Scientist: The target is a lactococcin 972 family bacteriocin from Bacillales, with this sequence: MFKFKTIAAGVLALGLLASNSTAFAYSSSGQTFTKSWEKSSTGTNWVINYGFNDLFINEDYTHTKHMTRSHIAQVVNGNGSHADSDKAGNWAGIEVTHKGSTIYYYIK

The starting design is an 85-residue minibinder: MSADEFESRLKEFAGRYIVLRSQAKYLRKRGDLSPRQRRLAQEAADHLMSLFRSRPEDASDEEFVAWMERNVARLRELIEAAEAA

The predicted pose of the binder on its target:
């Protein structure tokens, strides 16, 4: 059973409670993919940074850190779902060649 | 340098950066690392994250290429040191 939480400001955040874990989802709604941009959101012990980076190539990305638990940074774009995980206190980060018009970003 | 030369150099660095990024992520997640190897792999991961968000402001094309070369070379050095440790 999943429980969802919605976070305002042009993103969809879904809170999932499964075995004492919560996941949040964000989207690229309202953004273009012509210049780098980044958005951030925080919870009590975690942060998600997500966006579009054009330093070398055009990429959609999610970077996460959680201070008290392992966690997953995930991007879903036109090239599919890609993720990276890491331990409490470490950054997890995933960068995917950009494809698509609506991109989804998760911390899990 | 010319615009064509600059673009060619950026493409070359992008290719090397992507390979090194994959290597750094793989290395960090190996289960058989010694404590010294783990520290060096973490340094490589930290350098990668810093590079992703860094761009020298007001740099000429030549200065930007030099900055890219230094940072990609440093990433490689950390990976190689971790593998040798």
């Amino acid at each position: 059973m999943f429980k969802f939480k919605t976070i305002a400001a042009g993103v969809l955040a879904l809170g999932l409670l499964a075995s004492n874990s919560t996941a949040f989802a964000y989207s690229s709604s309202g953004q273009t993919f012509t210049k780098s941009w980044e958005k951030s959101s925080t919870g009590t012990n975690w942060v998600i940074n997500y966006g579009f980076n054009d330093l070398f190539i055009n990429e959609d990305y999610t970077h996460t850190k959680h201070m008290t638990r392992s966690h997953i940074a995930q991007v879903v774009n036109g090239n599919g779902s890609h993720a990276d995980s890491d331990k409490a206190g470490n950054w997890a980060g995933i960068e995917v060649t950009h494809k698509g018009s609506t991109i989804y970003y998760y911390i899990k | 340098m010319s615009a064509d030369e600059f673009e060619s150099r950026l493409k070359e660095f992008a290719g090397r950066y992507i390979v090194l990024r994959s290597q750094a992520k793989y290395l960090r997640k190996r289960g058989d690392l010694s404590p010294r190897q783990r520290r060096l792999a973490q340094e490589a991961a930290d350098h990668l994250m810093s590079l992703f968000r860094s761009r020298p402001e007001d740099a000429s094309d030549e200065e930007f290429v030099a900055w890219m070369e230094r940072n990609v070379a440093r990433l490689r050095e950390l990976i190689e040191a971790a593998e040798a440790a």

Where do they meet?

Colleague: On the target's strands and loops. Binder helix 1 covers target F56 and I57 and sets basic side chains against the acidic E59, D84, D86 and E95. Helix 2 lies over target N53, Y61 and H63, and helix 3 also reaches F56. All structures and outcomes here are computed predictions, untested by experiment.

Scientist: What does Y17L+K25F do to the binder?

Colleague: In helix 1, Y17 rests against target F56, while K25 hydrogen-bonds to the target's G93 backbone and forms a salt bridge with E95. The variant is predicted to bind more weakly, so the start remains the working design. Leucine still meets F56, and phenylalanine lies against E95, but a ring cannot supply lysine's polar bonds, which may explain the loss.

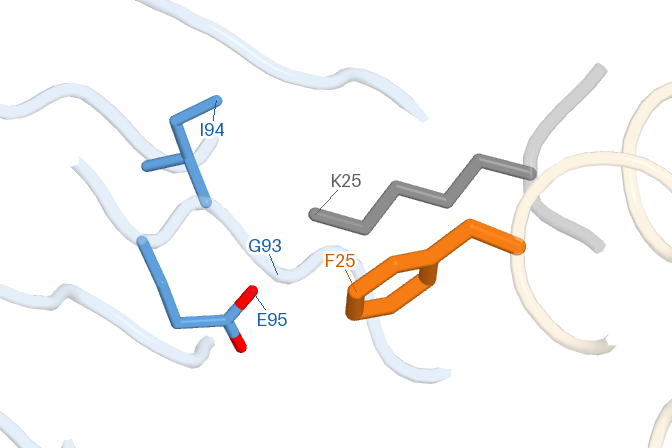
K25F beside target G93, I94 and E95, with the old side chain gray, the new one orange and target residues blue. Dashes in these pictures mark polar contacts in a single prediction; some don't hold up in repeat predictions, and the text doesn't count them.

Scientist: What about R28V+F52P?

Colleague: R28 in helix 1 pairs with target D84 and D86, and F52 in helix 2 sits among target N53, Y61, H63 and E95. Predicted affinity falls. Valine finds no lasting partner, and proline only grazes target L55. Losing either the charge pairs or the ring could be responsible, and proline may also distort the helix.

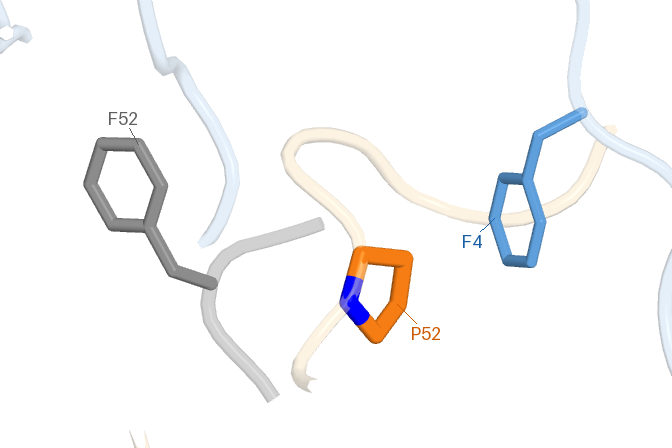
F52P with target F4, the old binder overlaid on the new pose.

Scientist: And K25N+S54D?

Colleague: K25 holds target G93 and E95, while S54 in helix 2 has no regular contact. This variant is predicted to bind far worse. Its placement on the target is uncertain, so contacts cannot explain why. Removing a positive charge and adding a negative one plausibly suits this acidic site poorly.

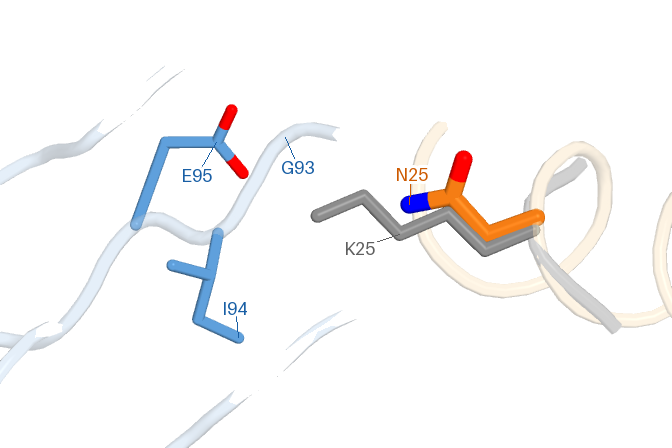
K25N near target G93, I94 and E95, overlaid on the earlier design's pose.

Scientist: How does R21Y+R55M fare?

Colleague: R21 in helix 1 forms salt bridges with target E59 and E95, and R55, in a binder loop, brushes target L55. Predicted affinity falls sharply. Again no reliable arrangement emerges, though losing both arginines probably reduces attraction to the target's acids.

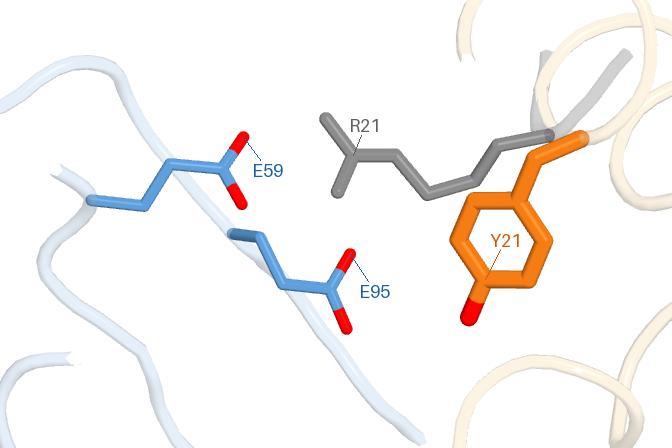
R21Y near target E59 and E95, overlaid on the earlier design's pose.

Scientist: What happens with F52Y+E57Q?

Colleague: F52 lies among target N53, Y61, H63 and E95, while the binder's loop residue E57 has no steady partner. The variant is predicted to bind more tightly and becomes the working design. Tyrosine keeps the contacts with N53, Y61 and H63, and Q57 remains unengaged. New salt bridges join binder K29 to target D86 and binder R55 to target D54. A hydroxyl-bearing ring may suit these partly polar surroundings, and shedding a negative charge may help, but the effects cannot be separated.

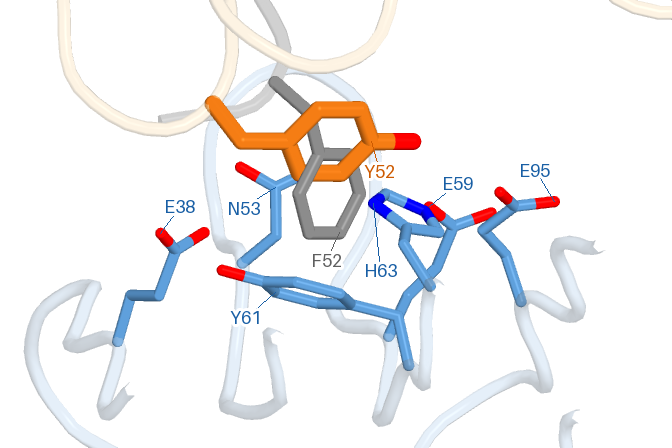
F52Y among target N53, Y61, H63 and E95, the old binder overlaid on the new pose.

Scientist: And Y52A?

Colleague: Y52 nestles against target N53, Y61 and H63. With alanine, the binder is predicted to bind much more weakly. The methyl group scarcely reaches N53 and Y61. Since this change comes alone, it is good evidence that the large ring fills space that matters.

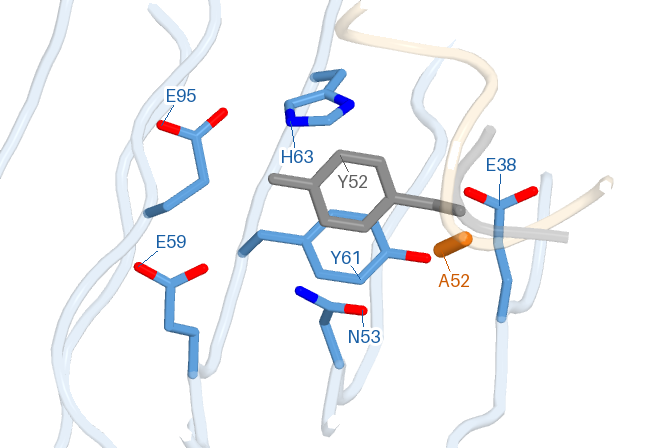
Y52A among target E38, N53, E59, Y61, H63 and E95.

Scientist: What does M49F do?

Colleague: M49 in helix 2 leans on target H63 and W91. Predicted affinity rises substantially, and the change joins the working design. Phenylalanine touches the same residues, while binder Y52 gains contact with target E95 and binder K25 loses its salt bridge there. A rigid, flat ring probably fits histidine and tryptophan better than flexible methionine does.

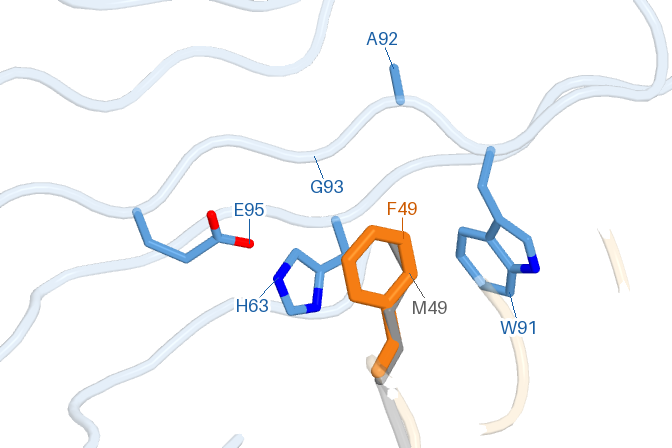
M49F beside target H63, W91, A92, G93 and E95.

Scientist: How about A14Y+R28I?

Colleague: In helix 1, A14 sits against target F56, and R28 now only skims target D86, N90, W91 and G93. The pair is predicted to bind worse. Tyrosine reaches target F56 and I57, isoleucine stays marginal, and other contacts appear, so the contacts do not readily explain the result. Crowding at position 14 or the lost charge might contribute.

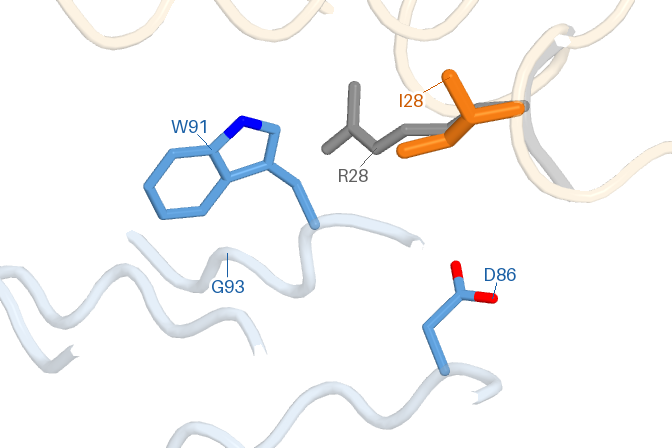
R28I near target D86, W91 and G93.

Scientist: And I18F+D46E?

Colleague: I18 in helix 1 has no persistent contact at this stage, and D46 in helix 2 just brushes target W91. This variant is predicted to bind better, so both changes are carried forward. F18 lies against target F56 and I57, binder F13 also meets F56, and E46 rests on W91 and hydrogen-bonds to it. Both larger side chains seem to close gaps, though either could account for the gain.

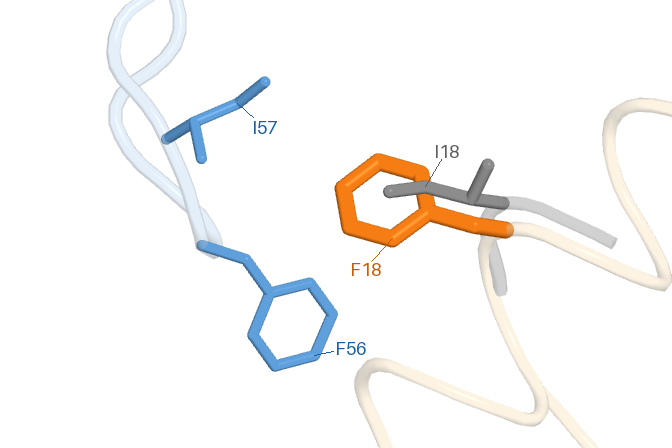
I18F beside target F56 and I57.

Scientist: What comes of A14G+A45E?

Colleague: A14 touches target F56, and A45 in helix 2 touches target W91. There is a large fall in predicted affinity. Both replacements hardly reach those rings, and binder E46 no longer lies against W91. Glycine removes a methyl group and tends to loosen helices, while glutamate may be too long and polar for the spot beside W91.

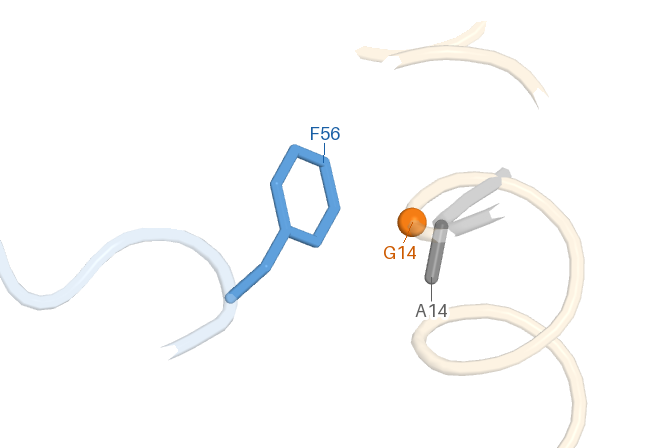
A14G beside target F56.

Scientist: What about Y17M+W67L?

Colleague: Y17 lies on target F56, and W67 in helix 3 grazes target L55. The variant is predicted to bind far more weakly. Methionine still meets F56, but leucine has no lasting contact, and binder R55 stops leaning on target L55. The aromatic rings may shape this patch or brace the binder's own fold.

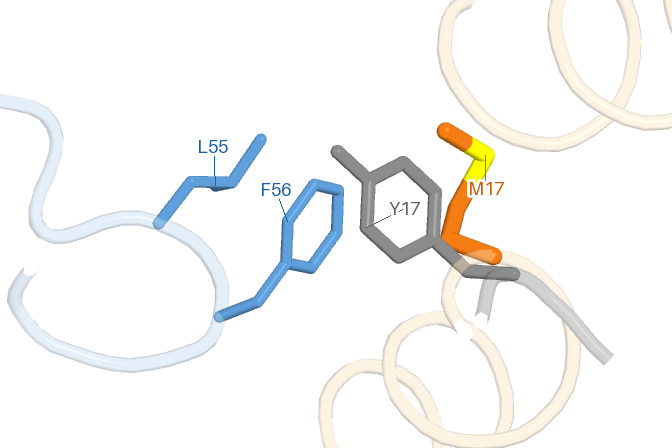
Y17M near target L55 and F56.

Scientist: And A14E+R38P?

Colleague: A14 sits against target F56, and R38 in helix 2 hydrogen-bonds to target N90. Predicted affinity falls. Glutamate keeps the F56 contact, but proline loses the bond to N90. Placing a charge against a hydrophobic ring could be costly, as could putting proline in a helix.

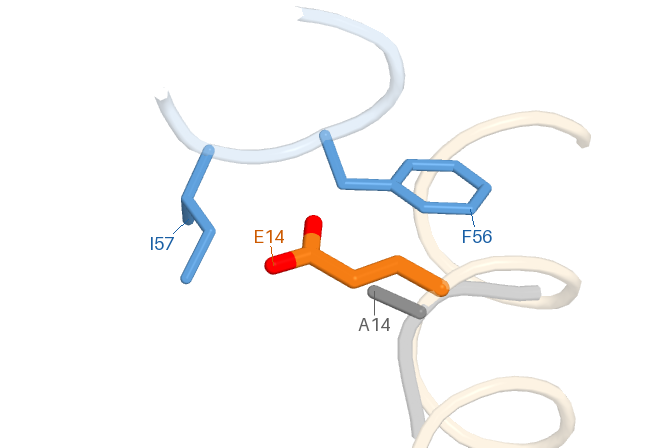
A14E near target F56 and I57.

Scientist: How does R21S+R55L fare?

Colleague: R21 pairs with target E59, while R55 pairs with target D54 and rests against target L55. This one is predicted to bind much worse. Serine has no regular partner, and the new leucine keeps only the contact with target L55. The missing salt bridges are the likely cause, consistent with the earlier replacement of the same arginines.

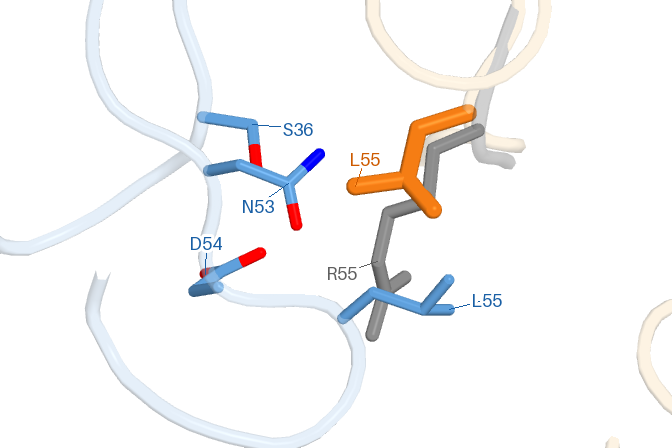
R55L near target S36, N53, D54 and L55.

Scientist: What happens with E46N+F49I?

Colleague: E46 hydrogen-bonds to target W91, and F49 now spans target H63, W91, A92 and G93. Predicted affinity falls steeply. Asparagine only skims W91, and isoleucine keeps H63 and W91 but misses A92 and G93. Binder Q42 and A45 also lose their hold on W91, suggesting that shorter side chains loosen the whole cluster around it.

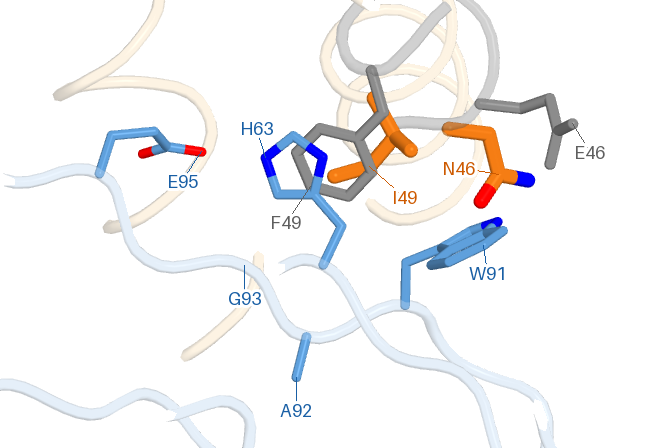
F49I and E46N beside target H63, W91, A92, G93 and E95.

Scientist: And A14S?

Colleague: A14 rests on target F56. Predicted affinity is essentially unchanged, and the working design keeps alanine. Serine makes the same contact, probably because it is close in size.

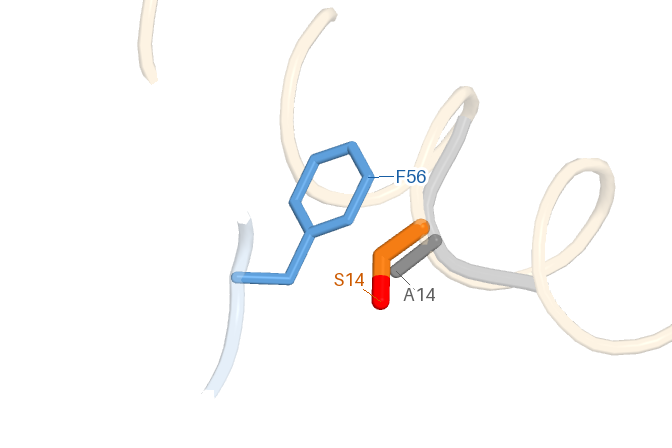
A14S beside target F56.

Scientist: What does K25R do?

Colleague: K25 hydrogen-bonds to the backbone of target G93. The variant is predicted to bind about as well, and lysine stays. Arginine instead forms a salt bridge with target D84, and binder R21 gains one with target E95. With several acids nearby, either basic residue seems able to find a partner.

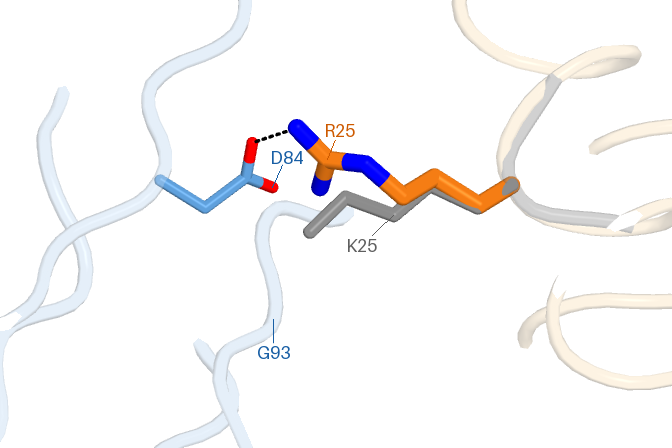
K25R near target D84 and G93.

Scientist: How about R21E+K25M?

Colleague: R21 pairs with target E59, and K25 bonds to target G93. The variant is predicted to bind more weakly. Glutamate lands near target E95, where like charges probably repel. Methionine makes no lasting contact, and binder F18 slips off target I57.

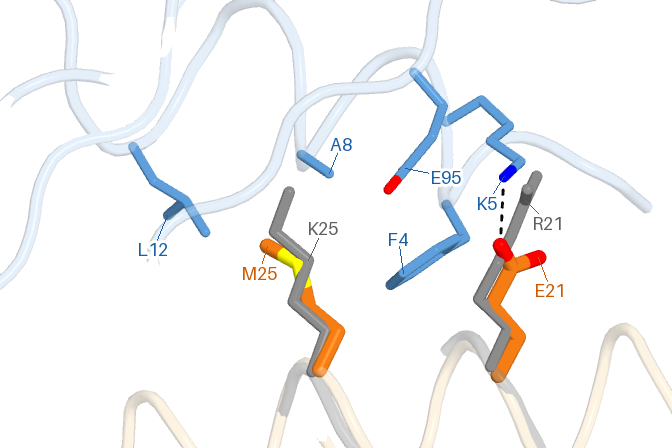
R21E+K25M with target F4, K5, A8, L12 and E95, the old binder overlaid on the new pose.

Scientist: Which design comes out best overall?

Colleague: The one carrying I18F+D46E+M49F+F52Y+E57Q, which has a confidently modelled interface and is predicted to bind far more tightly than the start: MSADEFESRLKEFAGRYFVLRSQAKYLRKRGDLSPRQRRLAQEAAEHLFSLYRSRPQDASDEEFVAWMERNVARLRELIEAAEAA

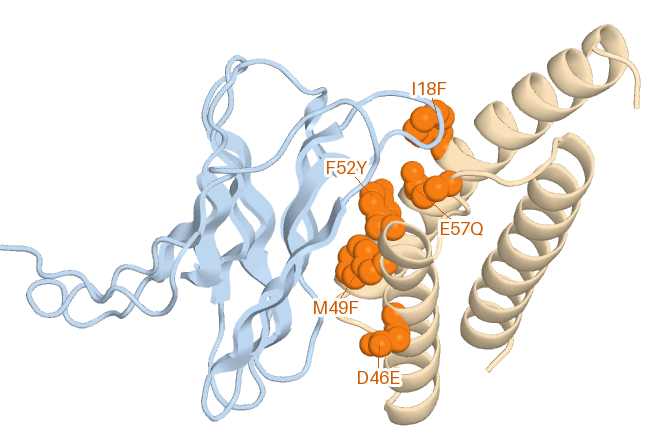
The whole final complex, with the target pale blue, the binder pale orange and side chains that differ from the start as orange spheres.

Scientist: So what does this target want from a binder?

Colleague: The predictions favor aromatic rings on helix 2: phenylalanine at 49 against target H63 and W91, and tyrosine at 52 against target N53, Y61 and H63. Single changes show that both positions matter. Beside target W91, they favor alanine at 45 and glutamate at 46. Around target F56, they favor rings at 17 and 18, with a small alanine or serine at 14. Positive charges complete the interface: R21 for target E59, K29 for target D84 and D86, R53 for target E38, R55 for target D54, and lysine or arginine at 25.

The predictions argue against shrinking the rings, stripping those charges, facing a target acid with another acid, or putting glycine or proline in the contacting helices. Much of that advice rests on paired changes, so each position's share is less certain.